A helical minibinder against the loop surface of p-43

A histidine flanked by an arginine and a threonine marks one loop of p-43, a protein from Pseudomonadota. Nearby loop residues, including a phenylalanine and two methionines, provide a nonpolar surface edged with charges.

The target sequence, possibly a single domain, is: MRTLVFCCGGTKREEIERGQVLAKPGSINPHTNFVSEVYILSKDEGGRHTPFFKGYRPQFYFRTTDVTGTIELPEGVEMVMPGDNIQMTVTLIAPIAMDEGLRFAIREGGRTVGAGVVAKIIK

The starting minibinder, 63 residues long, is: DKEIEREIKEFIREYKFYLEAEEYAKENPEDGIEKFAFEENQGRFPSYFRRKFERILELIEKQ

Predicted structure:
Amino acid sequence: MRTLVFCCGGTKREEIERGQVLAKPGSINPHTNFVSEVYILSKDEGGRHTPFFKGYRPQFYFRTTDVTGTIELPEGVEMVMPGDNIQMTVTLIAPIAMDEGLRFAIREGGRTVGAGVVAKIIK
Amino acid sequence: DKEIEREIKEFIREYKFYLEAEEYAKENPEDGIEKFAFEENQGRFPSYFRRKFERILELIEKQ
Repeated sequence: MRTLVFCCGGTKREEIERGQVLAKPGSINPHTNFVSEVYILSKDEGGRHTPFFKGYRPQFYFRTTDVTGTIELPEGVEMVMPGDNIQMTVTLIAPIAMDEGLRFAIREGGRTVGAGVVAKIIK
Repeated sequence: DKEIEREIKEFIREYKFYLEAEEYAKENPEDGIEKFAFEENQGRFPSYFRRKFERILELIEKQ
């Protein structure tokens, strides 16, 4: 789990977790809700054989941690096929330290089924 | 028109994929994760494809 950095002068080690002790500019804050750009692996790439609809609830793998989340699809999009690129809004069940540009995997039962990047943090 | 052609092409791509997913689930019962994934969404596919078809008809009627 990596959500936090401790920094005391230029020689201190950094620790991972939410929060801060001696903050430096650009400290990462925890969030649960963000817009992402995602690629869903094709079945030939080892991804899903079945499309998914809104209400899909996979694990989102950030750094070393899986966190379950739910998705919202763009207006007019009801179904996502393996092999597609899609924008999705994610709501995690637990906060994760993140900034725009943080990459993540989408997983089901430890199997990677997609990859994405945080595009915009909502809250 | 190009919008209609795009919608028809996408409908065909999606429907073919759905048929392949259905076949996979039937032929691979030991793949519990994929079988469950298909069965959980099985009730959604008919209404989804109906709406896509109706969308295409609407576009044709506007020409």

All structures and binding changes described here are computational predictions, not experimental observations. The binder lays two helices across the site, and each trial applies several swaps to the best design so far. Swapped residues always belong to the binder.

The first trial makes E40S+R44E+P46K in the second helix. Arg44 rests on target Phe53 and hydrogen-bonds to the backbone of target Lys54, while Glu40 and Pro46 have no steady partners. Modelled with the target, the variant is seemingly a stronger binder, and all three swaps are carried forward. Glu44 keeps the packing without the hydrogen bond, binder Ala37 gains target Thr50, and binder Phe17 loses target His49. Removing a proline may steady the helix, although that swap is not isolated.

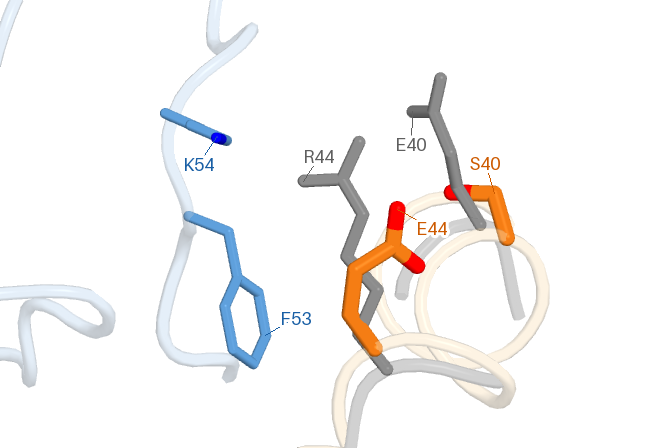
R44E and E40S near target Phe53 and Lys54, with old side chains gray, new ones orange and target residues blue. Throughout, dashed lines are the polar contacts of just the one model drawn; the discussion ignores those that don't recur across predictions.

Next comes D31Y+E34Q+N41S. Asp31, in a loop, grazes target Arg111, and Asn41 lies against target Phe53. Glu34, in the second helix, packs against target Arg48 and His49, hydrogen-bonds to the target's His49 and Thr50 backbone and Thr50 side chain, and forms a salt bridge with Arg111. Predicted binding is impaired, and the swaps are dropped. No reliable pose emerges, but neutral glutamine would forfeit the salt bridge.

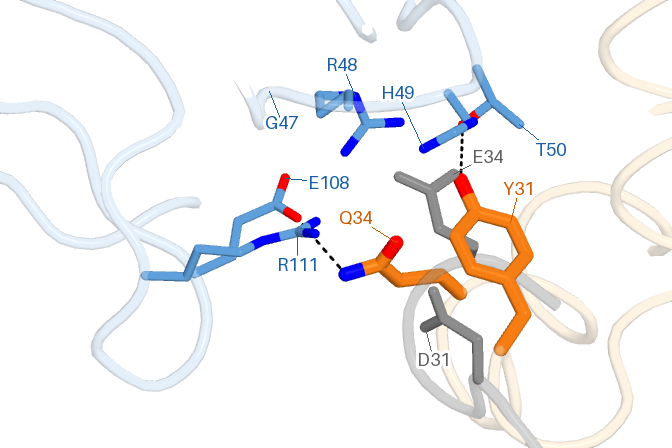
E34Q and D31Y beside target Arg48, His49, Thr50 and Arg111.

E34Y+E44Y+R51N replaces Glu34 at the histidine loop, Glu44 on target Phe53, and Arg51, which pairs with target Glu78. The computed complex appears far less stable than that of the best design so far. Its geometry is uncertain, though losing charge pairs at both ends of the second helix is a plausible cause.

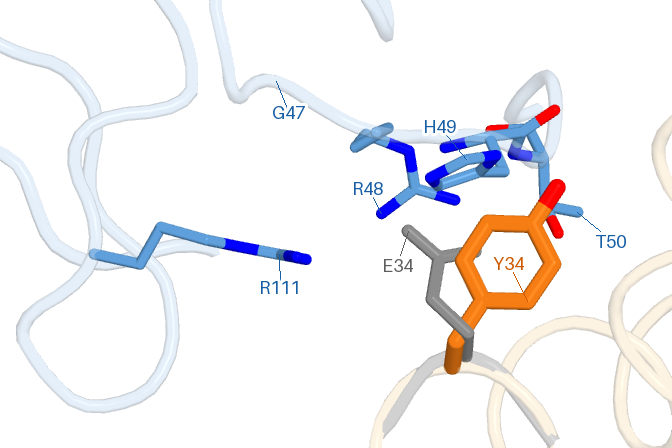
E34Y laid onto the earlier pose, near target His49, Thr50 and Arg111.

R13V+F17R+E34Q combines a swap at the histidine loop with two in the first helix, where Arg13 touches target Met81 and Phe17 covers target Met81 and Pro82. The modelled variant seems a much weaker binder and cannot be placed with confidence. Arginine may suit that nonpolar patch poorly, compounding the loss of the acid at position 34.

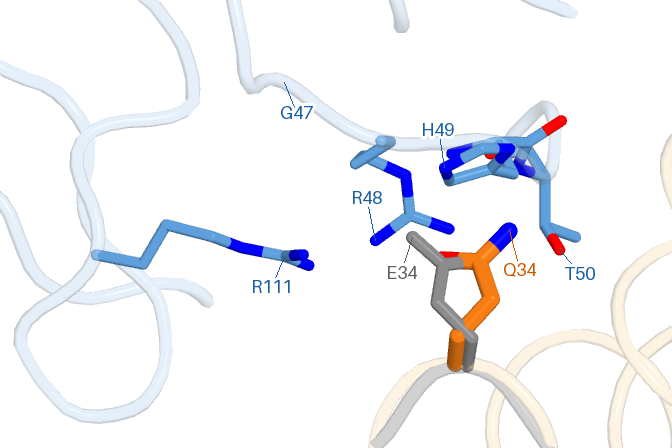
E34Q superimposed on the earlier pose, beside target Arg48, His49 and Arg111.

In E14T+E34L, the outgoing residues are Glu14, which lies along target Met79 and Met81, and Glu34, with its polar links to the histidine loop. Binding is predicted to be severely impaired. No dependable structure results, but leucine's side chain can supply neither hydrogen bonds nor charge, and branched threonine may weaken the first helix.

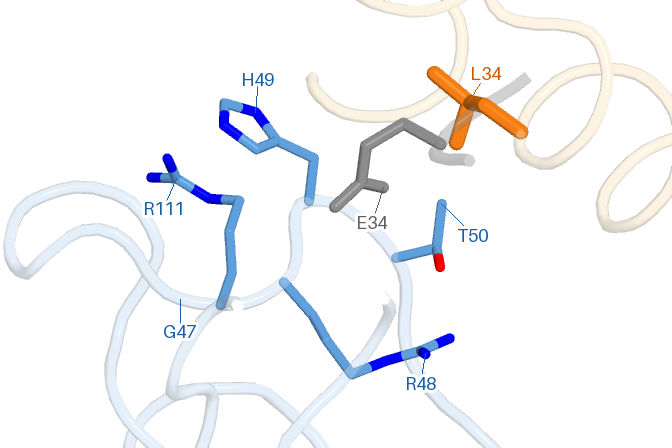
E34L next to target His49, Thr50 and Arg111.

E34Y+A37N+E44M alters Glu34 at the histidine loop, Ala37 against target Thr50 and Glu44 against target Phe53. With these swaps, the modelled complex appears much less stable. The new contacts are unresolved; larger side chains at positions 34 and 37, a helical turn apart, could crowd the loop.

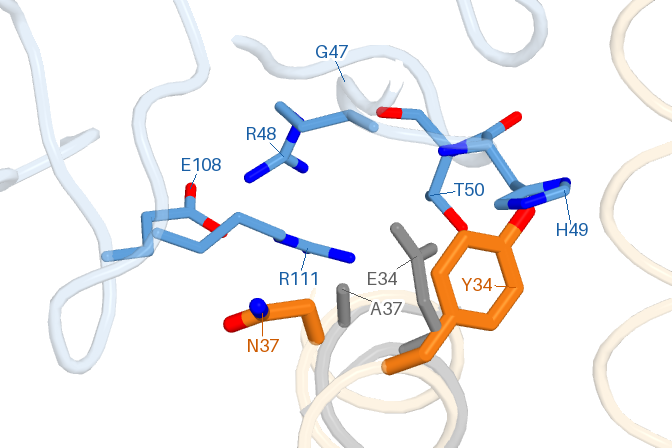
E34Y and A37N laid onto the earlier pose, near target Arg48, His49 and Thr50.

E34Y+Y48V+R51H again replaces the loop-bound Glu34. It also changes binder Tyr48, which spans target Phe53, Glu78 and Met79, and binder Arg51, the charge partner of Glu78. The variant is predicted to bind far more weakly, with no clear docking arrangement. Valine would cover less surface than tyrosine, but any cost is inseparable from that of the other swaps.

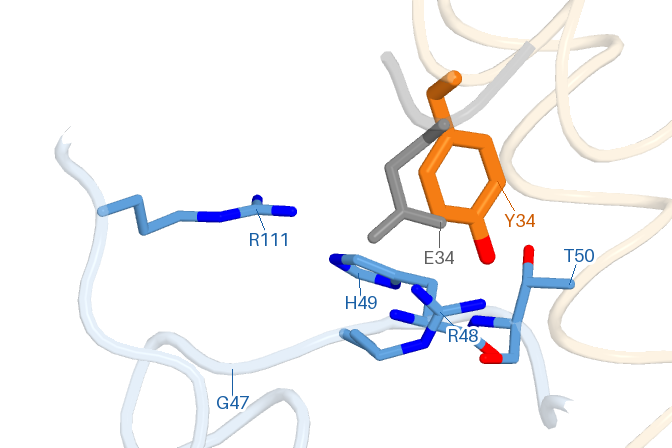
E34Y overlaid on the earlier pose, with target Gly47 through Thr50 and Arg111.

E34D+N41V shortens the acid that meets the histidine loop and replaces Asn41 on target Phe53. Computed binding is greatly impaired, and there are no trustworthy contacts to explain why. Since aspartate keeps the charge, the cause may be valine's poor fit in a helix, or the surroundings in which the shorter acid must sit.

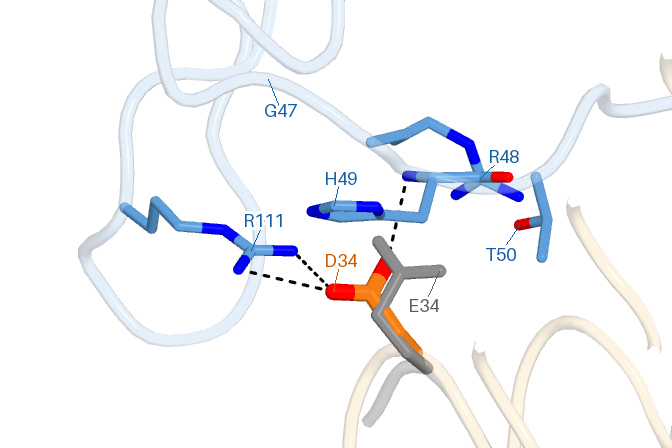
E34D among target Arg48, His49, Thr50 and Arg111.

E14K+A21S+E34K affects Glu14 on the target methionines, Ala21 on target Thr50 and Glu34 opposite target Arg111. The predicted complex appears far less stable and has no well-defined pose. Lysine at position 34 would probably turn attraction to Arg111 into repulsion, though the other swaps may contribute.

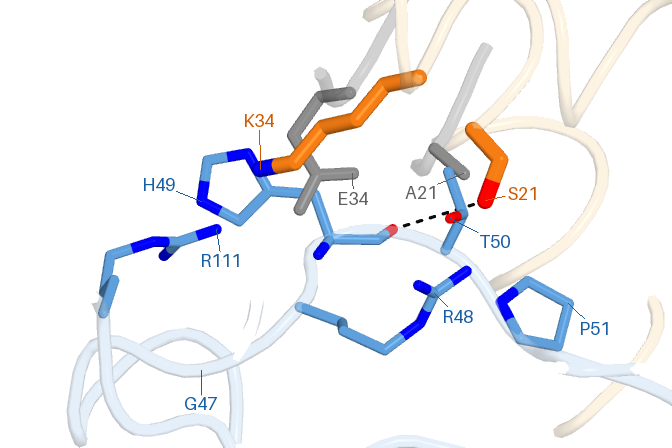
E34K and A21S near target His49, Thr50, Pro51 and Arg111.

E14K+Y24H is confined to the first helix, where Glu14 meets the target methionines and Tyr24 leans on target His49. In the model, the variant is seemingly a weaker binder. Its placement is unsure, but the smaller ring may cover His49 less well, or the charge reversal may be unfavorable.

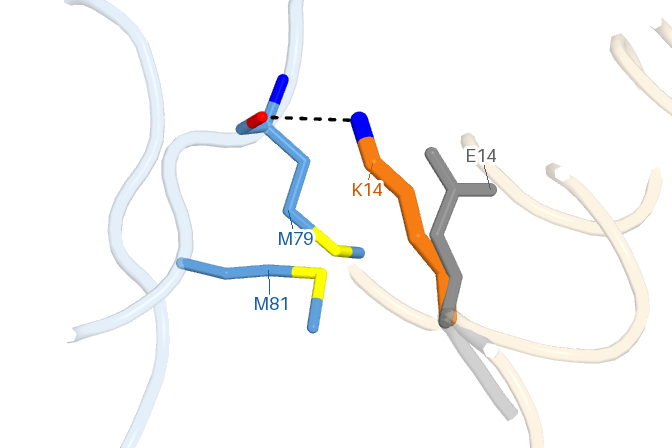
E14K beside target Met79 and Met81.

E14D+A37E+F49N changes Glu14 on the methionines, Ala37 on target Thr50, and Phe49, which has no lasting target contact. Predicted binding is sharply impaired. Without a credible pose the reasons are conjecture: glutamate may be too large beside Thr50, and Phe49 may support the binder's own fold.

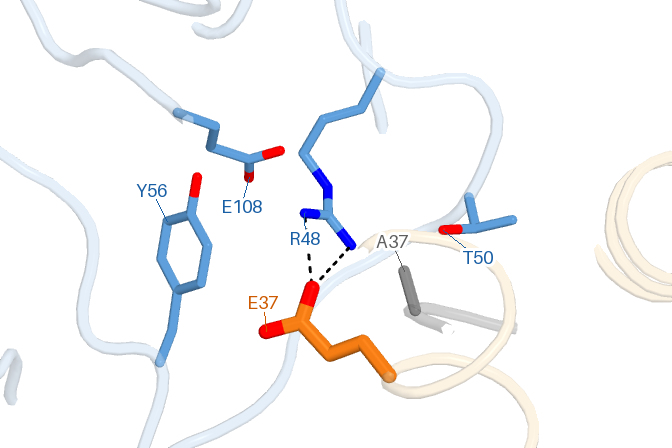
A37E with target Arg48, Thr50, Tyr56 and Glu108.

Y24N+E34Q+E44Y replaces Tyr24 and Glu34, both against target His49, along with Glu44 on target Phe53. The computed complex appears much less stable, and its contacts cannot be assigned. The hold on the histidine loop may be loosened from both helices at once.

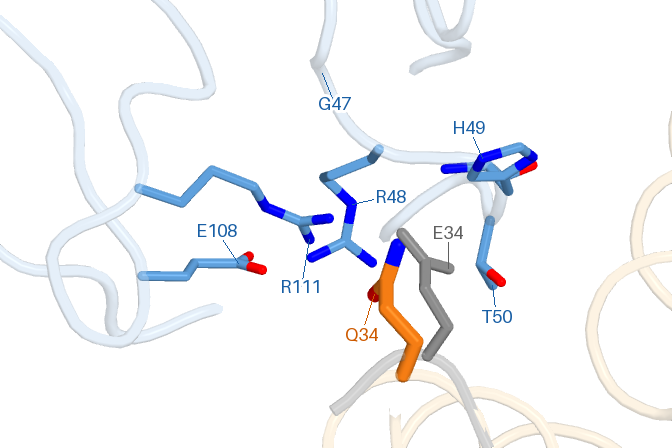
E34Q placed on the earlier pose, near target His49, Thr50 and Arg111.

F17L+E44F+Y48F alters Phe17 on target Met81 and Pro82, Glu44 on target Phe53, and Tyr48 on target Phe53, Glu78 and Met79. The modelled variant seems a far weaker binder, so the first trial's product remains the best design so far. No reliable contacts explain the loss, but nonpolar replacements alone apparently do not ensure a fit.

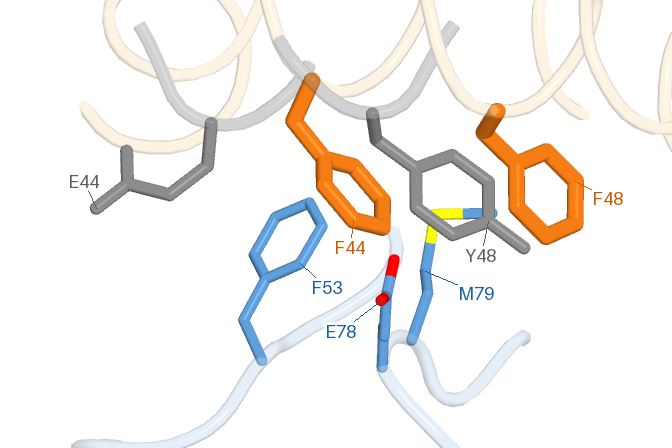
Y48F and E44F beside target Phe53, Glu78 and Met79.

F17V+E34D+A37S changes Phe17 on target Met81 and Pro82, Glu34 at the histidine loop and Ala37 on target Thr50. Predicted binding is greatly improved, and the swaps are carried forward. Val17 sits against target Pro51 and Met81. Asp34 retains the glutamate's interactions and adds a hydrogen bond from its own backbone to Thr50, while Ser37 stays on Thr50 and hydrogen-bonds to target Arg48. Binder Asp31 gains a salt bridge with target Arg111, and binder Phe38 meets Thr50. Smaller side chains at 17 and 34 may let the helices settle closer to the loop, but the credit belongs to the combination, especially as E34D fares badly alongside N41V.

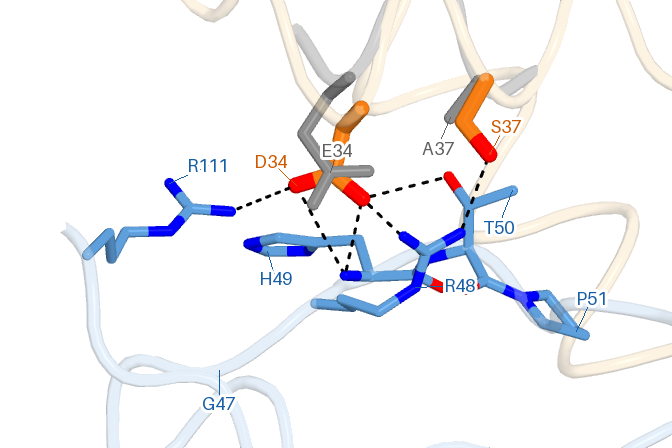
E34D and A37S with target Arg48, His49, Thr50 and Arg111.

Y24E+E44K+F45V replaces Tyr24 on target His49, Glu44 on target Phe53, and Phe45, which nestles among target Thr50, Pro51, Phe53 and Met79. The modelled complex appears far less stable than that of the best design so far. No pose is secure, but valine probably cannot fill the ring's space, and His49 would lose its aromatic neighbor.

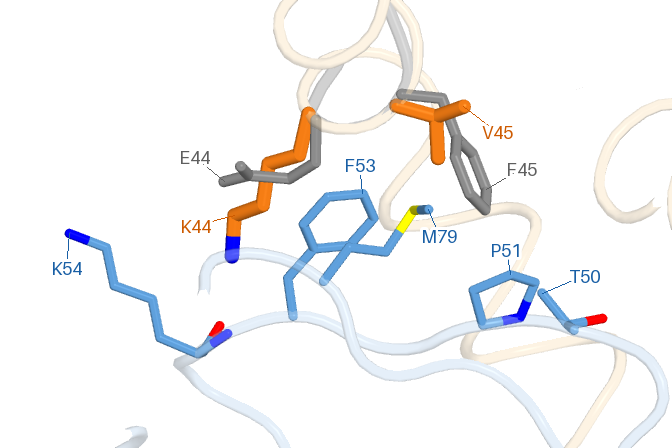
F45V and E44K laid onto the earlier pose, near target Pro51, Phe53 and Met79.

I33E+F38Y+F45Q acts on Ile33 against target Glu108, Phe38 against target Thr50 and Phe45 on the central nonpolar patch. The variant is expected to be a much weaker binder, and its position on the target is undetermined. Glu33 could repel Glu108, while Gln45 would bring a polar amide to a largely greasy surface.

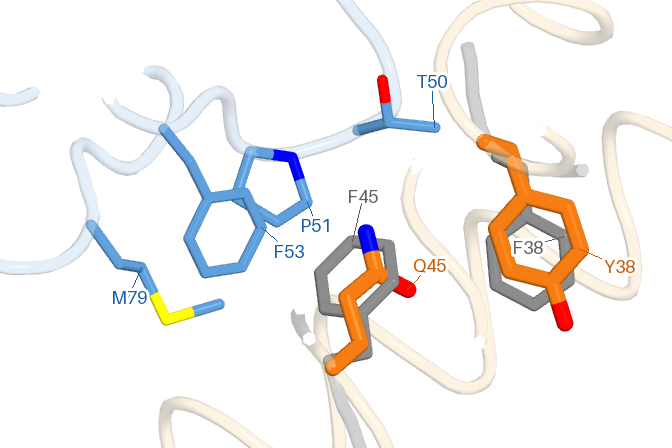
F45Q and F38Y beside target Thr50, Pro51, Phe53 and Met79.

D34E+F36N lengthens Asp34, which holds the histidine loop and target Arg111, and replaces Phe36, which has no steady target partner. Computed binding is improved, and both swaps are kept. Glu34 preserves the network except for the bond from its own backbone, Asn36 makes no lasting contact, and binder Ser37 no longer packs against target Thr50. These contacts do not explain the gain, although glutamate generally suits a helix better than aspartate.

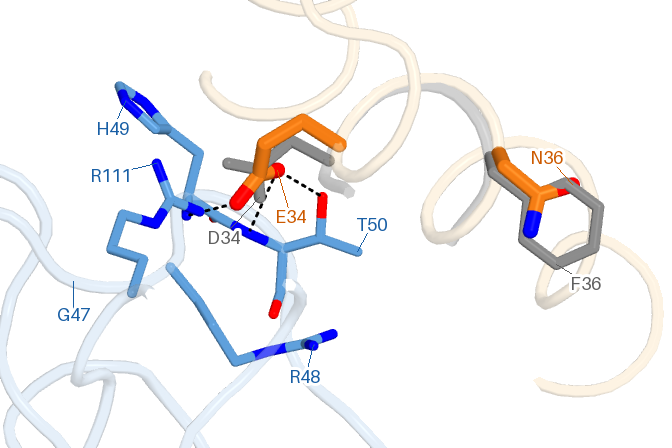
D34E and F36N with target Arg48, His49, Thr50 and Arg111.

E20W+F38Y replaces Glu20, the first helix's salt-bridge partner for target Lys43, and Phe38 on target Thr50. The predicted complex appears far less stable, and the swaps are discarded. The structure is uncertain, but tryptophan cannot keep the charge pair, and an added hydroxyl at position 38 may fit poorly.

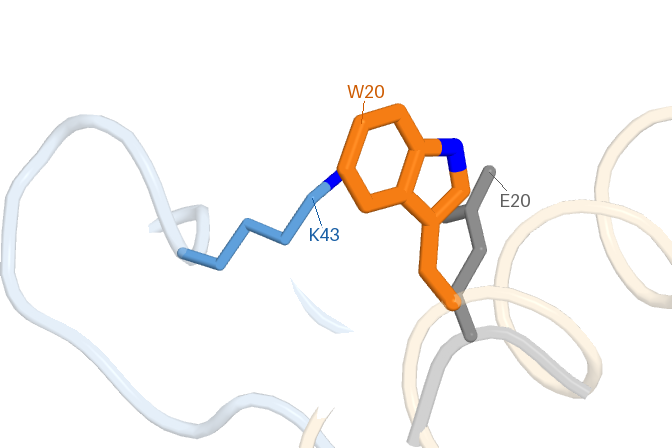
E20W next to target Lys43.

The overall best design carries F17V+F36N+A37S+E40S+R44E+P46K, with position 34 back at glutamate. Its interface is modelled with confidence, and it is predicted to bind far better than the starting design.

Its sequence is: DKEIEREIKEFIREYKVYLEAEEYAKENPEDGIEKNSFESNQGEFKSYFRRKFERILELIEKQ

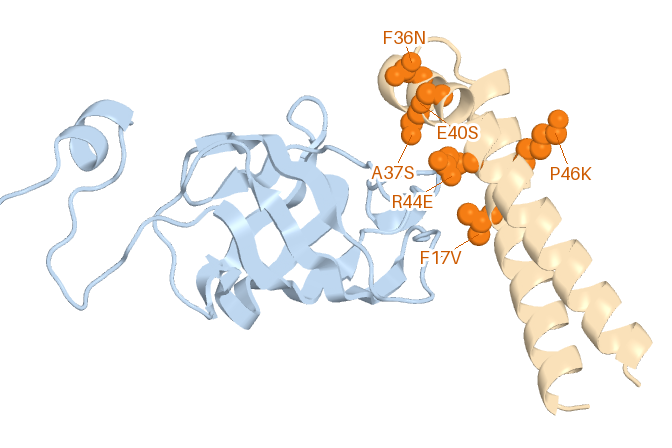
The whole final complex, with the target pale blue, the binder pale orange and side chains that differ from the start as orange spheres.

The predictions favor an acid at binder position 34, hydrogen-bonded to target His49 and Thr50 and paired with target Arg111. Both glutamate and aspartate occur in improved designs, whereas every variant with a neutral or basic residue there fares worse. Small side chains accompany this anchor: valine at 17 against target Pro51 and Met81, and serine at 37 bonded to target Arg48.

They also favor keeping the binder's aromatic contacts, with Tyr24 on target His49, Phe38 on target Thr50, and Phe45 and Tyr48 across target Phe53 and Met79. Around these, binder Glu14 lies on the target methionines, binder Asn41 and Glu44 touch Phe53, and binder Glu20 and Arg51 complement target Lys43 and Glu78, respectively. Because no swap is tested alone, these preferences are inferences. On that basis, the changes to avoid are removing the acid at 34, shrinking the rings at 24, 45 or 48, placing charge at 17 or 37, and breaking the peripheral salt bridges.